Target, a CoA-binding domain-containing protein: MYMNDIDNNSDDELKRIYSLKNIAVVGMSPTEGKPSNYVPKYLIERGYNIIPVNPIYEEILGNKSYPKVSDIPYHVDIVDIFRKSEDVLPVVQDAILKNGIKVIWMQLGIHNKEAKEIAEKKDIGVIYNRCILKEHQRLF

Starting design, a 67-residue minibinder: RPLTEEEKQDIAYDYLFGGVTFRQLVRRLKREAEPDDREEIIRQVIELQKEMGVEGIDEEKMLAAVR

In silico complex, binder last:
């Protein structure tokens, strides 16, 4: 796995990020074996509050699924994104309509420069091309 | 055989979220689904794309591709 260069000194930052508990998972799947299933399942098992965001499903892993991040009626700290890189921009454009988001996390193989730029203009941290599960396992 | 609802949703997921191209979607539908299920899945995909704000959807060409 290749790590991006913005994080050479970031283990302390990652640990602070993992203290945030409310994670919206965009593109979450109920299908076992997909990263978009086993990654949020791992986080649920570690005590994170996982909010599925996927218009295909009404519920995933026992949690109500919302069509968009902005539809979630409570606080979200982290938006964890399982979408094609070219589809990330509209996800982030919607997500930043919610106040209080601290981190946009783009999973392995996912990077969108425009989405990163609009998030950073709002002082939202951006992680890309990293697996939120693997970084958690490495640090804890 | 008729597909379950879960199978139809997973096929739609793979196209909309999972990096599957339209050509790959059509090939999978022709291999795995009966004609009625193919059309149902394509119509569901179209409606989800509209809900997600996708423009320029050629519904008739998409449906014709799975016939």
């Amino acid at each position: 796995m290749y790590m991006n260069d913005i994080d050479n000194n970031s283990d302390d930052e990652l640990k602070r990020i993992y203290s945030l508990k409310n994670i919206a998972v965009v593109g979450m799947s109920p299908t076992e074996g997909k990263p978009s299933n086993y990654v949020p399942k791992y986080l649920i098992e570690r005590g994170y509050n996982i909010i599925p965001v996927n218009p295909i499903y009404e519920e995933i892993l026992g949690n109500k699924s919302y069509p968009k991040v902005s539809d979630i009626p409570y606080h979200v700290d982290i938006v964890d994104i399982f979408r094609k890189s070219e589809d990330v921009l509209p996800v982030v454009q919607d997500a930043i309509l919610k106040n209080g988001i601290k981190v946009i996390w783009m999973q392995l193989g996912i990077h969108n420069k425009e989405a990163k730029e609009i998030a950073e203009k709002k002082d939202i941290g951006v992680i890309y091309n990293r697996c939120i599960l693997k970084e958690h396992q490495r640090l804890f | 055989r008729p597909l379950t609802e879960e199978e139809k949703q997973d096929i739609a997921y793979d196209y909309l979220f999972g990096g599957v191209t339209f050509r790959q979607l059509v090939r999978r539908l022709k291999r795995e689904a009966e004609p009625d299920d193919r059309e149902e899945i394509i119509r569901q995909v179209i409606e989800l794309q509209k809900e997600m704000g996708v423009e320029g959807i050629d519904e008739e060409k998409m449906l014709a591709a799975v016939r």

The site lay mostly on target loops: one stretch from Gly27 to Lys34, another from Asn54 to Tyr57, and the basic pair Arg83 and Lys84. Helix 1 of the starting binder supplied most of the contacts, with a smaller contribution from helix 3. All structures were computer models, and the effect of each substitution on binding was predicted from them rather than measured. Each variant was made from, and compared with, the best design so far, termed the incumbent.

Lysine in place of Leu48, on binder helix 3, was computed to be unfavorable. The leucine had rested against target Pro55, whereas the variant could not be placed reliably on the target. A charged side chain was probably a poor partner for the nonpolar proline ring.

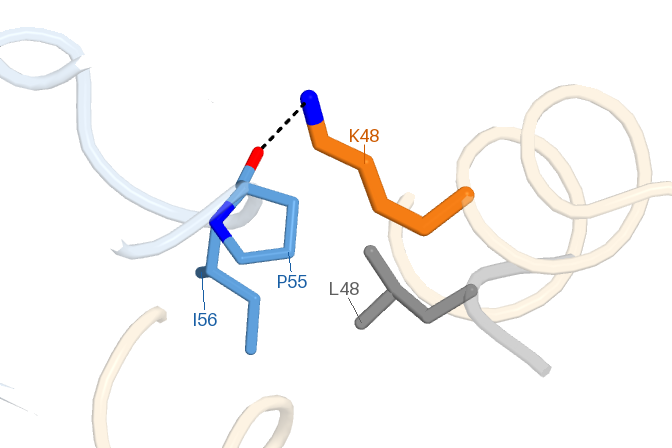
Lysine (orange) in place of binder Leu48 (gray), with target Pro55 and Ile56 in blue. These views use one predicted model apiece and draw its polar contacts as dashes; the discussion ignores those that don't recur across predictions.

On helix 1, glutamine in place of Tyr15 was also computed to be unfavorable. The tyrosine had hydrogen-bonded through its backbone to target Lys84, and the variant had no well-defined binding mode. Since glutamine offers the same backbone groups, that bond alone did not explain the result.

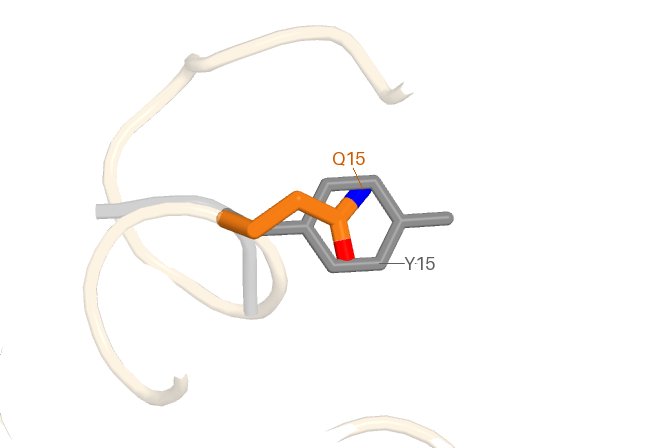
Glutamine in place of binder Tyr15, overlaid on the earlier design's pose, with no target residue close enough to show.

Serine in place of Met52, on helix 3, gave an unfavorable prediction. The methionine had only grazed target Arg83, yet the modelled complex became uncertain without it. Serine may have been too short and polar to fill the same space.

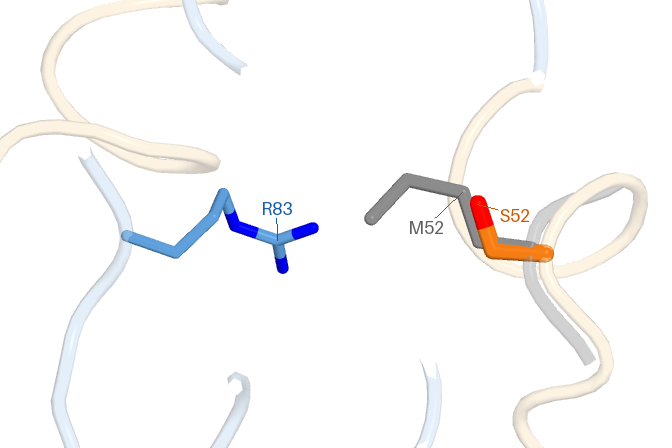
Serine in place of binder Met52, overlaid on the earlier design's pose beside target Arg83.

Aspartate in place of Tyr13, on helix 1, was computed to be strongly favorable, and this variant became the incumbent. The tyrosine had packed against target Ser29, Lys34 and Ile56 and hydrogen-bonded to Ser36 and the Gly27 backbone. The aspartate instead formed a salt bridge with target Lys34, hydrogen-bonded to Ser29 and Asn54, and lay against Ile56 and Tyr57. A compact carboxylate appeared to suit this cluster of hydrogen-bond donors and positive charge better than a bulky ring. Elsewhere, binder Phe17 lost contact with target Ile56, but new hydrogen bonds joined binder Gln49 and the Leu16 backbone to target Arg83, and the binder's Val20 backbone to target Lys84.

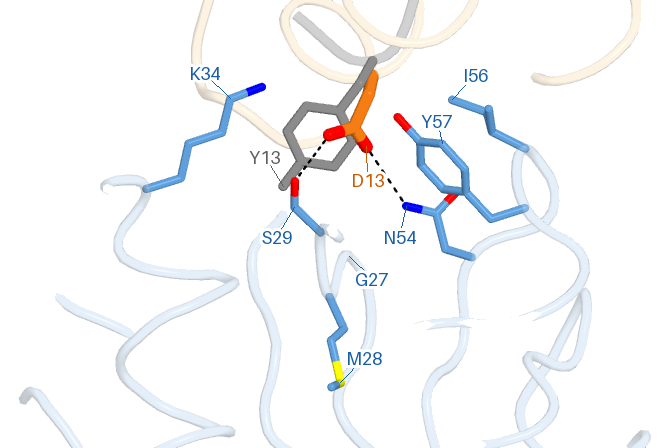
Aspartate in place of binder Tyr13, among target residues including Ser29, Lys34, Asn54, Ile56 and Tyr57.

With histidine in place of Asp10, on helix 1, the computed effect was strongly unfavorable. The aspartate had provided a hydrogen bond to target Thr31 and a salt bridge to target Lys34, and no reliable complex emerged once it was replaced. Histidine, larger and mostly neutral, presumably could not reproduce that charge pairing.

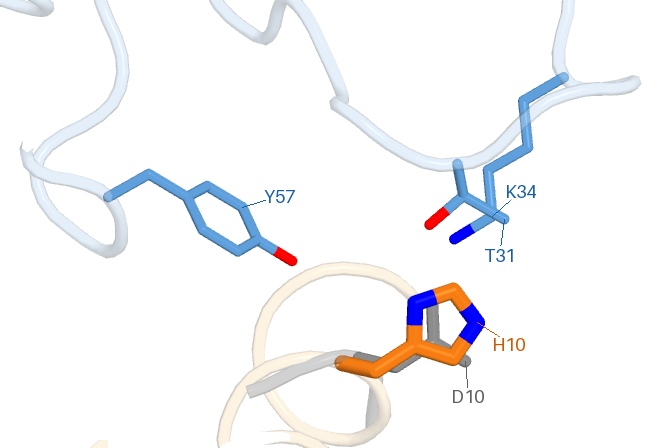
Histidine in place of binder Asp10, overlaid on the earlier design's pose near target Thr31, Lys34 and Tyr57.

Glutamine in place of Phe17, on helix 1, was computed to be highly unfavorable. The phenyl ring had nestled among target Gly27, Asn54, Pro55 and Arg83, and glutamine exchanged this packing for a hydrogen bond to target Ser36. Although binder Val54 gained contact with target Asp87, the binder lost the Asp13 salt bridge and the backbone hydrogen bonds of Leu16 and Val20. The ring therefore seemed to anchor its neighbors as well.

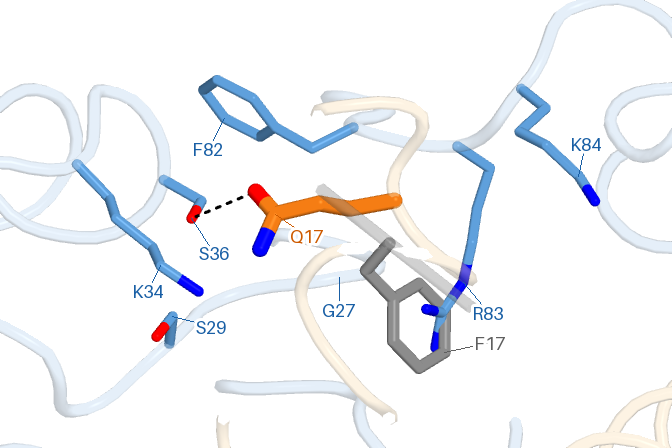
Glutamine in place of binder Phe17, with target residues including Gly27, Lys34, Ser36, Arg83 and Lys84.

A strongly unfavorable prediction followed for leucine in place of Tyr15. The incumbent's backbone hydrogen bond to target Lys84 gave way to an uncertain binding mode. Hydrophobic character alone was apparently insufficient at this position.

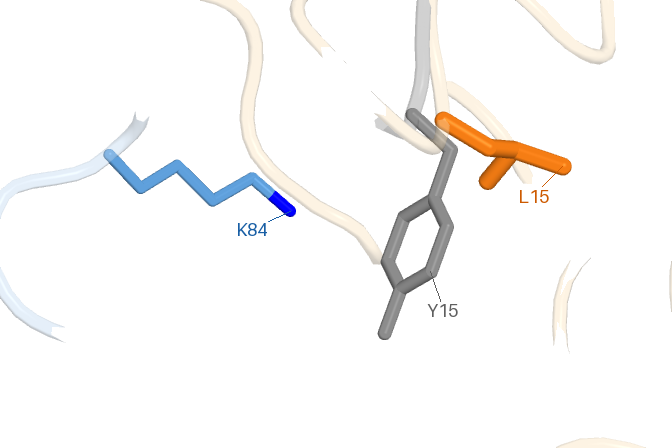
Leucine in place of binder Tyr15, beside target Lys84.

Phenylalanine in place of Gly53, in a binder loop, was computed to be unfavorable. Both residues made only glancing contact with target Pro90. Binder Phe17 regained its packing against target Ile56, but binder Gln49 lost its hydrogen bond to target Arg83, suggesting that the added bulk shifted the interface while contributing little itself.

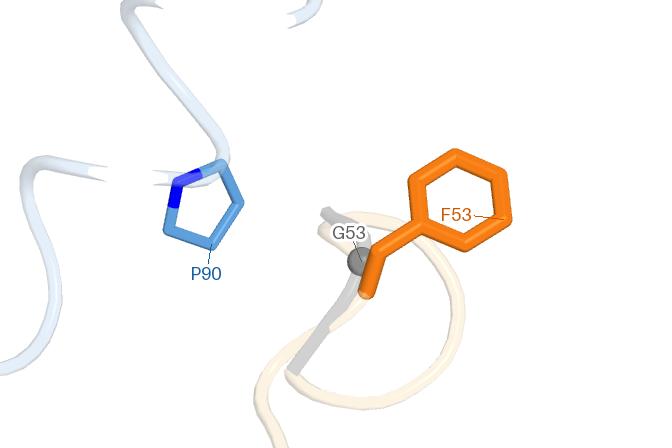
Phenylalanine in place of binder Gly53, near target Pro90.

Glutamine in place of Tyr15, now in the incumbent carrying Asp13, was computed to be strongly unfavorable. As before, the variant could not be positioned with confidence, leaving the backbone bond to target Lys84 in doubt. The substitution at binder position 13 had evidently not made this tyrosine dispensable.

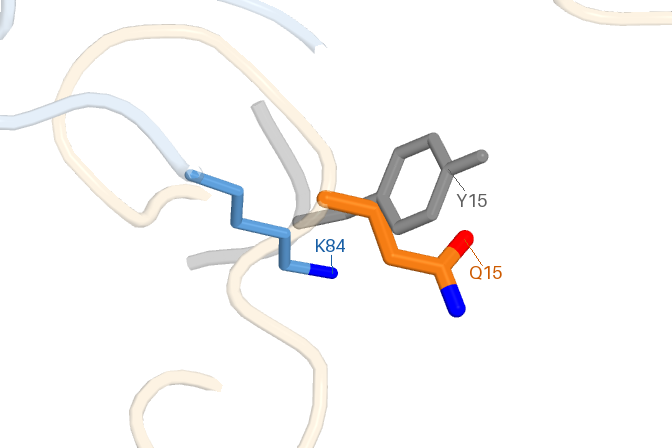
Glutamine in place of binder Tyr15, beside target Lys84.

For tyrosine in place of Phe17, the prediction was markedly unfavorable. The ring still lay against target Gly27, Asn54, Pro55 and Arg83, but Arg83 lost both its hydrogen bond from binder Gln49 and its packing with binder Met52. Together with the glutamine result, this suggested a snug pocket that accommodated polar groups poorly, even a single added hydroxyl.

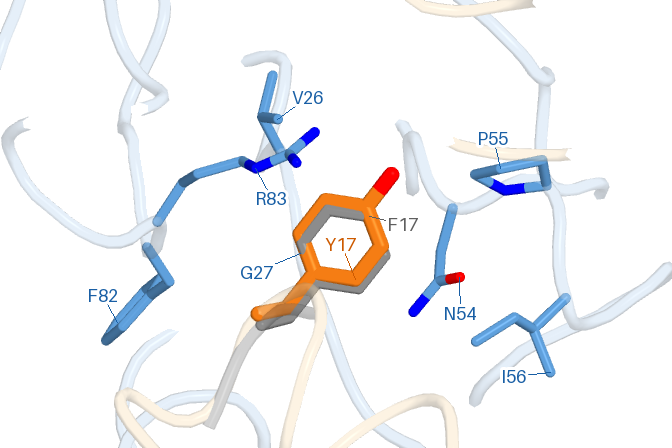
Tyrosine in place of binder Phe17, among target residues including Val26, Gly27, Asn54, Pro55, Phe82 and Arg83.

Arginine in place of Tyr15 was computed to be strongly unfavorable. No dependable pose remained where tyrosine had made its backbone bond to target Lys84. Repulsion from that lysine may have contributed, but could not account for glutamine and leucine. A shared explanation, not established by the contacts, was that the aromatic ring helped hold this part of the binder in position.

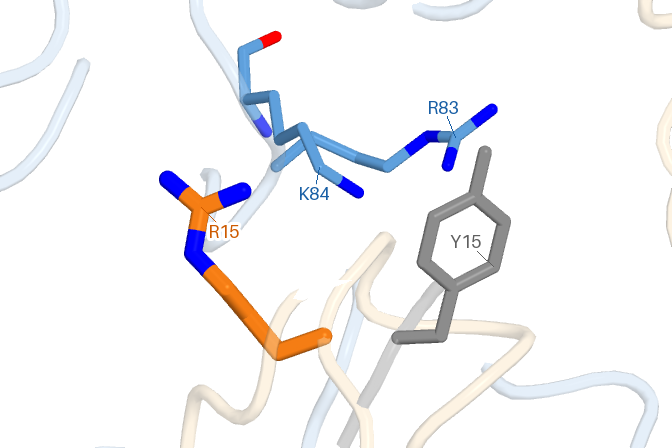
Arginine in place of binder Tyr15, overlaid on the earlier design's pose near target Arg83 and Lys84.

Tyrosine in place of Gln44, on helix 3, was computed to be favorable and joined Asp13 in the incumbent. The glutamine had made no consistent contact with the target, while the tyrosine brushed target Pro55 and Ile56. Its ring may have extended coverage of this nonpolar patch, although such light contact gave only a partial explanation.

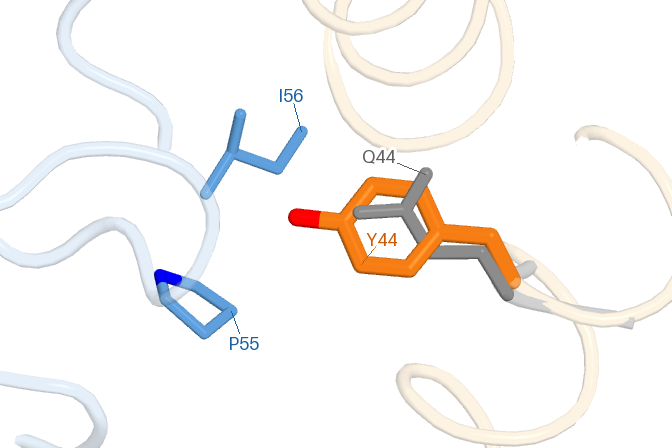
Tyrosine in place of binder Gln44, near target Pro55 and Ile56.

The computed effect of phenylalanine in place of Met52 was strongly unfavorable. In the incumbent, methionine lay against target Arg83, whereas the variant had no clear binding mode. A rigid ring may not have fitted where a flexible chain could.

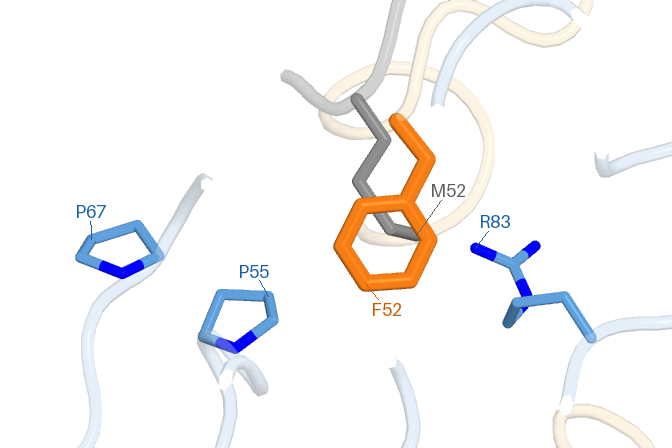
Phenylalanine in place of binder Met52, with target Pro55, Pro67 and Arg83.

Glutamate in place of Met52 was likewise computed to be strongly unfavorable. Despite the possibility of a salt bridge with target Arg83, giving up the methionine packing left no reliable complex. With serine and phenylalanine also disfavored, the position appeared to need a side chain that was at once long, flexible and nonpolar.

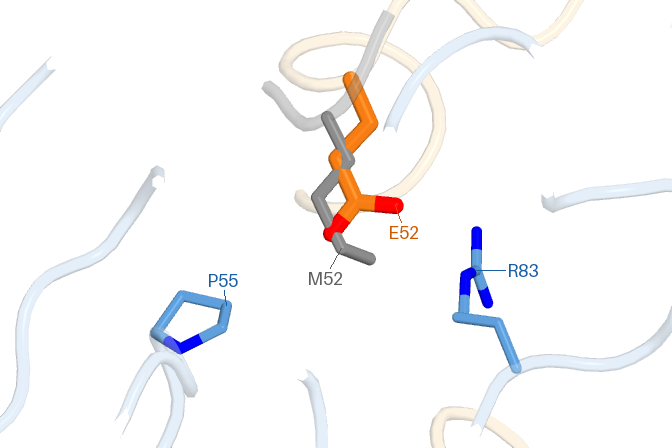
Glutamate in place of binder Met52, overlaid on the earlier design's pose near target Pro55 and Arg83.

Lysine in place of Gln9, on helix 1, gave a favorable prediction and was carried forward. The glutamine had packed against target Ile56 and Tyr57 and formed backbone-mediated hydrogen bonds with both. Lysine kept the packing without those bonds, and binder Tyr15 gained packing against target Lys84. The lysine's long hydrocarbon stem may have suited the two hydrophobic target residues, though the contacts did not fully explain the gain.

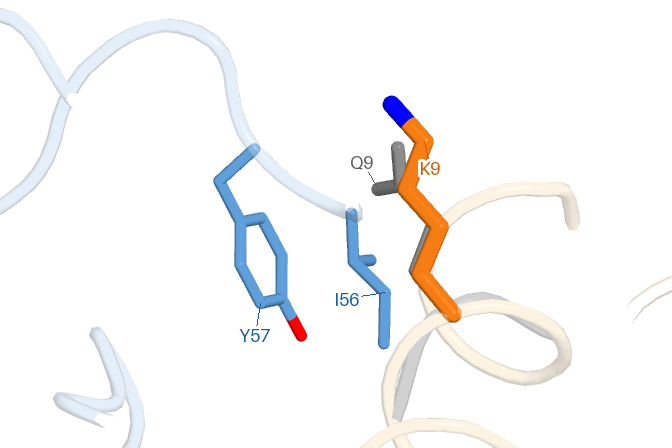
Lysine in place of binder Gln9, beside target Ile56 and Tyr57.

Serine in place of Pro2, in the binder's N-terminal loop, was computed to be essentially neutral, and the incumbent was retained. Neither residue engaged the target consistently, as expected for a position outside the interface.

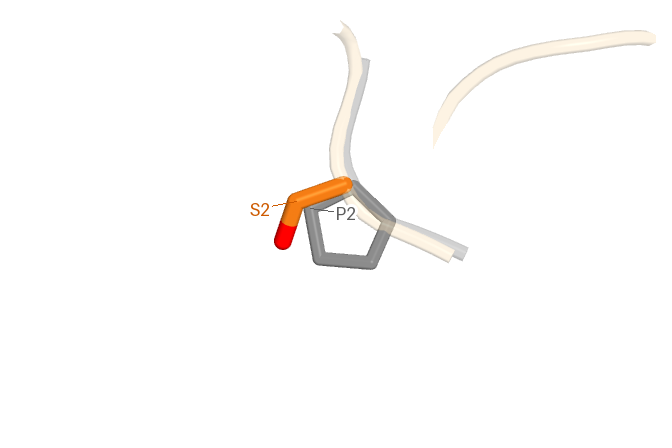
Serine in place of binder Pro2, with no target residue close enough to show.

The best design overall combined lysine in place of Gln9, aspartate in place of Tyr13 and tyrosine in place of Gln44. It was computed to be far more favorable than the start, and its interface was modelled with confidence.

Final design: RPLTEEEKKDIADDYLFGGVTFRQLVRRLKREAEPDDREEIIRYVIELQKEMGVEGIDEEKMLAAVR

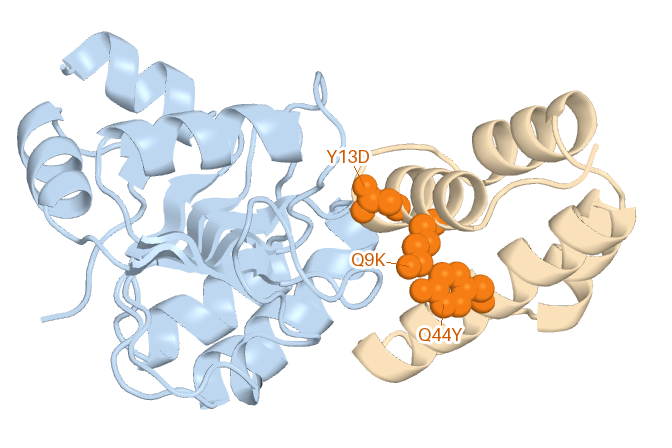
The final complex, with the target in pale blue, the binder in pale orange and the side chains that differ from the start as orange spheres.

Overall, the predictions favored a binder whose helix 1 presented Asp10, Asp13 and Asp14 to target Lys34, with the small carboxylate at position 13 also reaching target Ser29 and Asn54. They favored an unsubstituted phenyl ring at binder position 17 and tyrosine at 15, alongside backbone hydrogen bonds from positions 15, 16 and 20 to target Arg83 and Lys84. Binder Gln49 added hydrogen bonds to target Arg83 and Asp87. The target's Pro55 to Tyr57 patch was best covered by nonpolar surface from binder Lys9, Tyr44, Leu48 and the flexible Met52, which also lay against target Arg83. The predictions argued against removing the acid at binder position 10, adding polarity at 17, giving up the ring at 15, placing a positive charge at 48, using a short, rigid or charged side chain at 52, or adding bulk at 53.